Fitting a nanobody to a leucyl/phenylalanyl-tRNA--protein transferase

The surface this nanobody covers is a largely hydrophobic stretch of helix, bordered by loops and by both ends of the target chain. The target is a leucyl/phenylalanyl-tRNA--protein transferase from Paracoccaceae, possibly just one domain of it. All structures and effects on binding here are a model's predictions, and none has been measured.

Target sequence: APLARLYAQLHRAGHAHAVDVRYDGAFAGGIFGVTLGAAFFGESMMSARTNGSKMALLWISSHLARCGFTLFDTQFLTPHLQRMGGLEIPRADYRLMLADALSRRADLSSHPLPTAGQLWQEITQTS

Starting nanobody: QVQLVETGGGSVQAGDSLTLSCAASERILGAVFIGWYRQVPGKEREPVAALNVIMGGTNYADSVEGRFTISRDNAKNTMYLRMSSLKPEDTAVYYCAATALGEDLDFTDYWGQGTQVTVSS

Residues are numbered sequentially along each chain, without an antibody numbering scheme. Each candidate is built from, and compared with, the best design so far, called the parent sequence.

What happens with L29T in CDR1 and N59I in CDR2?

Result: The pair is predicted to be deleterious. In the parent sequence, binder L29 rests against target T124 and binder N59 against target I89. The candidate has no reliable pose, so the new contacts are unknown.

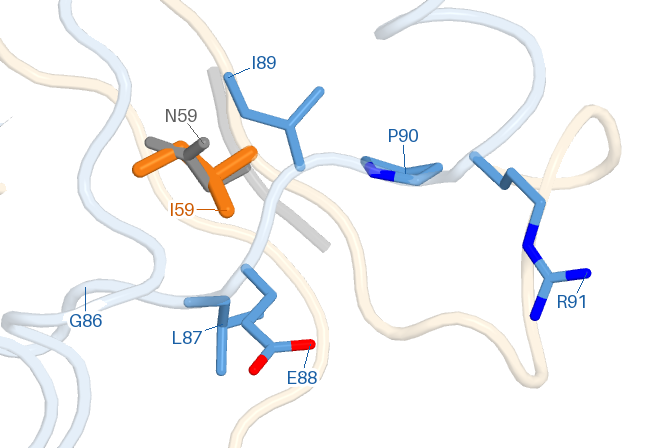
N59I beside target G86 to R91, with the old side chain gray, the new one orange and target residues blue. The close-ups each come from a single predicted structure, whose polar contacts are dashed; only those that persist from model to model count as bonds in the text.

How do E103T and F107G, both in CDR3, fare?

Result: They are predicted to destabilize the complex severely. Binder E103 lies against target W120, while F107 covers target N51, K54, M55 and L58. No dependable pose emerges, but losing that whole aromatic ring is a plausible cause.

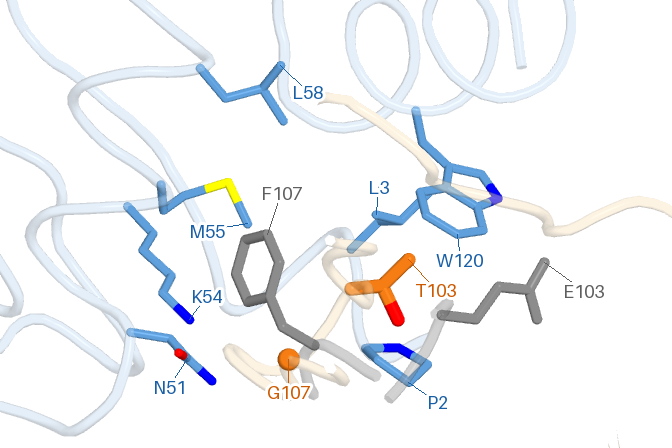
E103T and F107G with target L3, N51, K54, M55, L58 and W120.

What about L29S with L105G in CDR3?

Result: The modelled interface deteriorates. Along with the leucine touching target T124, this removes one that meets target P2, L3, L6 and Y23. The pose is too uncertain to show which loss matters, and the starting design remains the parent sequence.

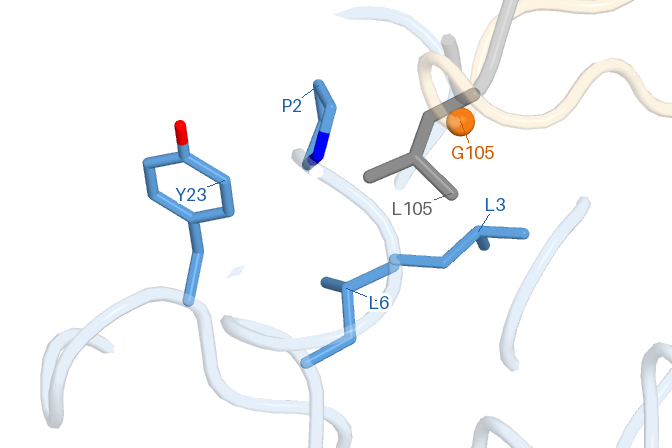
L105G with target P2, L3, L6 and Y23.

What do V53T in CDR2 and L101V in CDR3 do?

Result: Together they are predicted to be beneficial, and both carry forward. Binder position 101 trades target M55 and W120 for L58 and I123, two aliphatic residues that probably suit a compact valine. Binder I54 also reaches target L58, whereas T53 only grazes target T126, which valine had packed against.

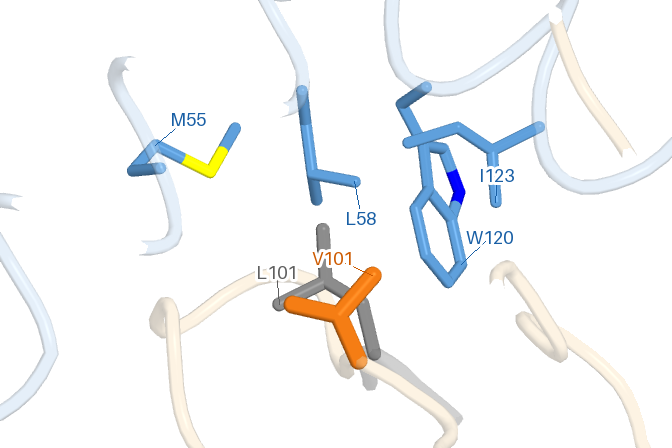
L101V among target M55, L58, W120 and I123.

How does the complex respond to F33W in CDR1 and D106E in CDR3?

Result: The predicted effect is deleterious. At binder position 33, tryptophan keeps target L57 and M84 but exchanges L58 for I89, so the larger ring may fit the helix less well. Either acid at 106 merely brushes target N51.

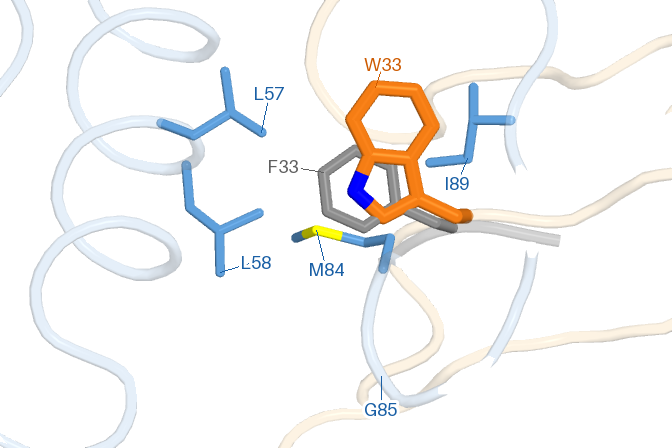
F33W with target L57, L58, M84 and I89.

What if L29D accompanies L105G?

Result: The modelled interface gets worse. Binder D29 loses target T124 and only skims S127. L105 already makes little contact in this parent sequence, and glycine makes similarly little. Elsewhere, binder N52 loses its hydrogen bond to target S61.

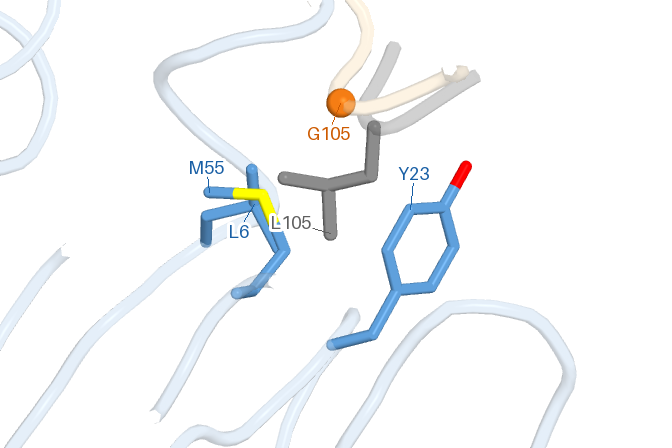
L105G near target L6, Y23 and M55.

Where does L29T with F107W lead?

Result: This candidate is predicted to destabilize the complex. Binder T29 still touches target T124, and W107 adds target M55 to the phenylalanine's contacts. Binder V32 loses target I123, however, perhaps because the bulkier ring disturbs nearby packing.

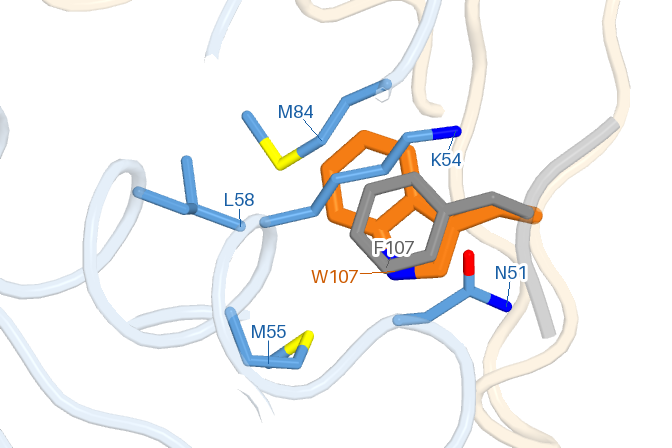
F107W with target N51, K54, M55 and L58.

What is the effect of L29A and F33Y?

Result: The prediction is strongly deleterious, with no trustworthy pose. Binder F33 sits among target L57, L58 and M84, where a hydroxyl could be costly to bury. Alanine also shortens the side chain facing target T124, so either substitution could be responsible.

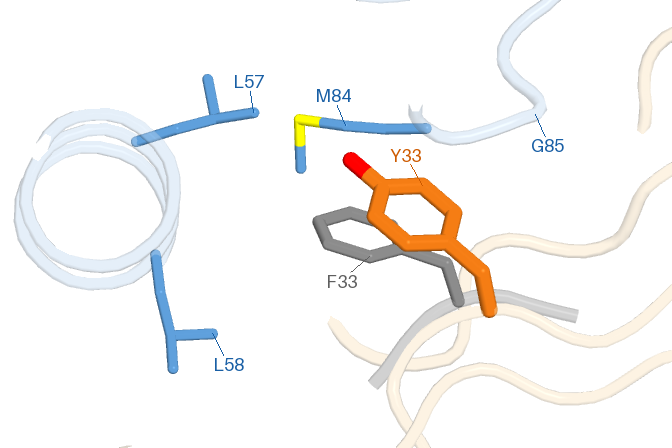
F33Y with target L57, L58, M84 and G85.

And L29E with L105G?

Result: The modelled interface improves, and this becomes the parent sequence. Binder E29 keeps the contact with target T124, G105 touches the target only lightly, and the backbones of binder A31 and T53 gain hydrogen bonds to target S127 and T126, respectively. The candidate differs from the aspartate version only at 29, suggesting that glutamate's extra methylene supplies useful reach.

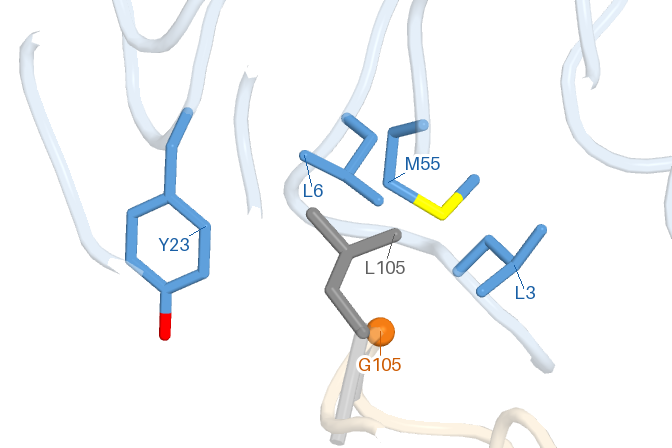
L105G near target L3, L6, Y23 and M55.

What does M55F in CDR2 do alone?

Result: It is predicted to stabilize the complex and is kept. The binder's methionine touches target S61 and F72; phenylalanine retains both and adds L64, A65, F69, T70 and L71. A broad, rigid ring seems to fill this mostly nonpolar pocket better, even though the new backbone hydrogen bonds from binder A31 and T53 disappear.

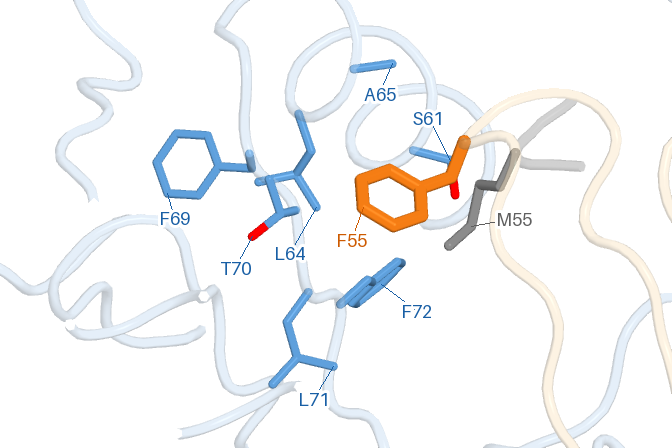
M55F with target S61, L64, A65 and F69 to F72.

How about G105H and F107L?

Result: The modelled interface deteriorates sharply. Binder H105 reaches target L3 and W120 and hydrogen-bonds to the A1 backbone, while L107 gives up target M55. The pose shifts, pulling binder R27 and E29 off the target's C-terminal end. The CDR3 gains apparently do not make up for those losses.

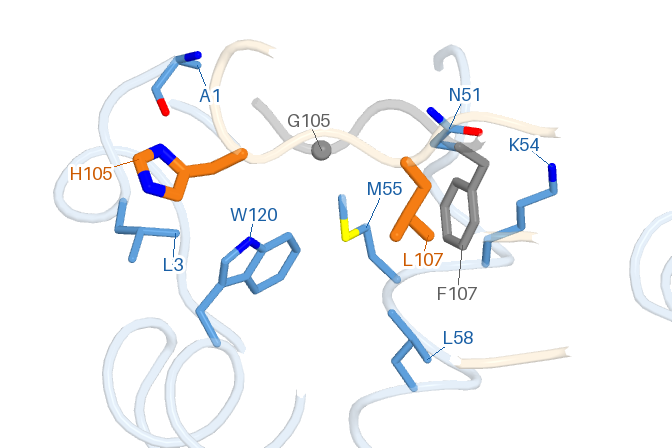
G105H and F107L with target A1, L3, N51, K54, M55, L58 and W120.

What follows from V101W and D109L in CDR3?

Result: The pair is predicted to be highly deleterious. Binder V101 nestles against target L58 and I123, while D109 has no consistent partner. Tryptophan may be too large here, though the lack of a credible pose leaves that a guess.

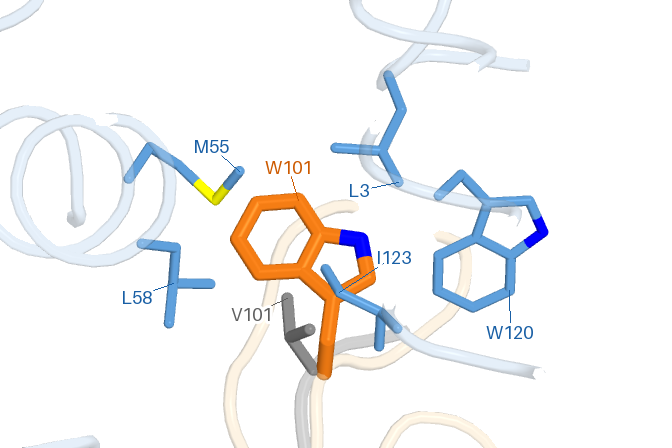
V101W overlaid on the parent pose, with target L3, M55, L58, W120 and I123.

What happens when T53V restores the original valine alongside G102S in CDR3?

Result: The combination is predicted to be beneficial, and both substitutions are retained. Binder V53 packs against target T126 again, while S102, like glycine, hardly meets target L3 and W120. The recovered packing may explain the gain, although serine could also restrain the loop.

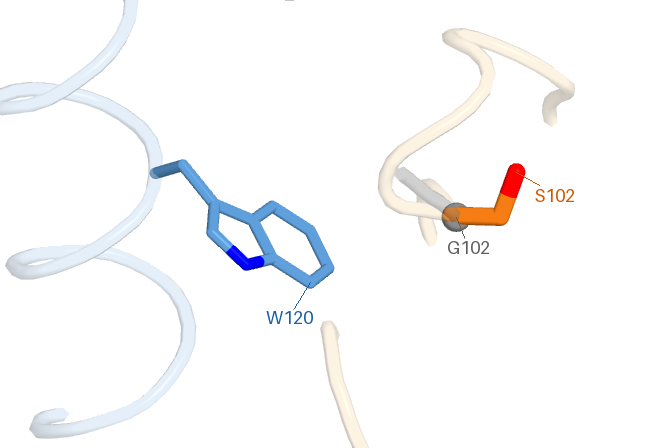
G102S near target W120.

How does F55A perform with T99E in CDR3?

Result: The modelled interface worsens. Binder A55 keeps only target S61 of the ring's former neighbors. Binder position 99 leaves target L87 to form a salt bridge with target K54, and the pose moves. That charge pair seems a poor exchange for an emptied pocket.

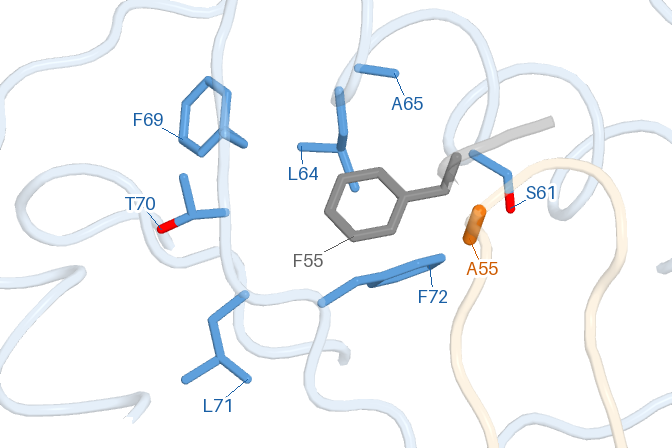
F55A with target S61, L64, A65 and F69 to F72.

What about F55Y with T99I?

Result: These are predicted to destabilize the complex. Binder Y55 keeps much of the ring packing and adds hydrogen bonding to the target backbone from F69 to F72, while I99 still rests on target L87. Binder E103 loses its backbone hydrogen bond to target L3, but the contacts offer no clear explanation.

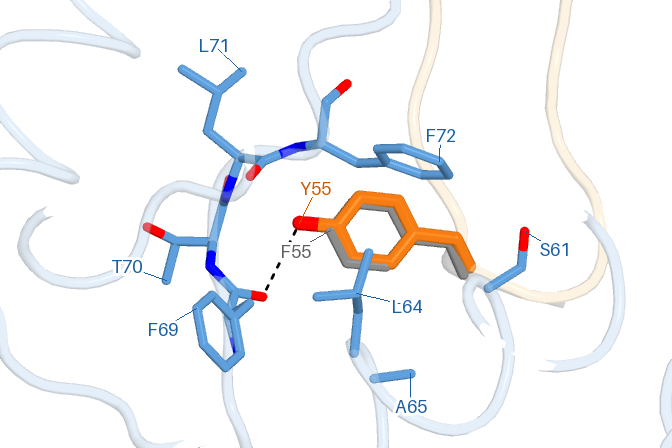
F55Y with target S61, L64, A65 and F69 to F72.

The best design overall carries L29E, M55F, L101V, G102S and L105G. It is predicted to be far better than the start, and its interface is modelled with confidence.

Final nanobody: QVQLVETGGGSVQAGDSLTLSCAASERIEGAVFIGWYRQVPGKEREPVAALNVIFGGTNYADSVEGRFTISRDNAKNTMYLRMSSLKPEDTAVYYCAATAVSEDGDFTDYWGQGTQVTVSS

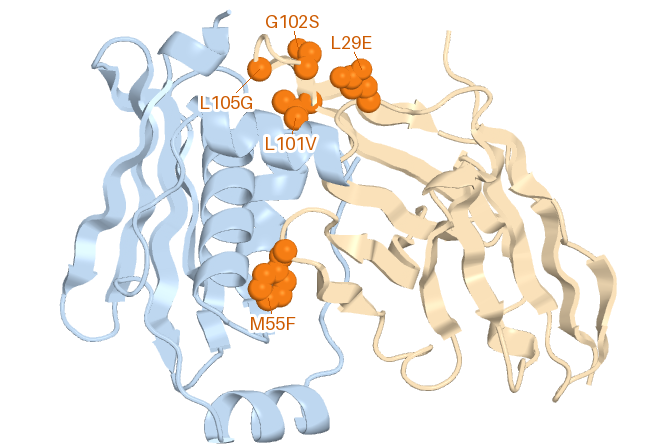
The final complex, with the target pale blue, the binder pale orange and side chains that differ from the start as orange spheres.

For this target, the predictions favor well-fitted hydrophobic side chains along the helix running from K54 to A65. Binder V32, F33, V101 and F107 converge on target L58, with I54 further along. The clearest single preference is phenylalanine over methionine at binder position 55, in the pocket by target L64, F69 and F72.

At the edges, binder R27, G30 and R72 hydrogen-bond to the target's C-terminal tail, V53 meets target T126, and framework residues cover target L87 to R91. With glycine at binder position 105, glutamate is favored over aspartate at 29.

The predictions discourage replacing binder F33, F55 or F107, or putting a bulky ring at 101, although these warnings all come from paired substitutions. They also caution against chasing an extra hydrogen bond or salt bridge at the expense of existing packing.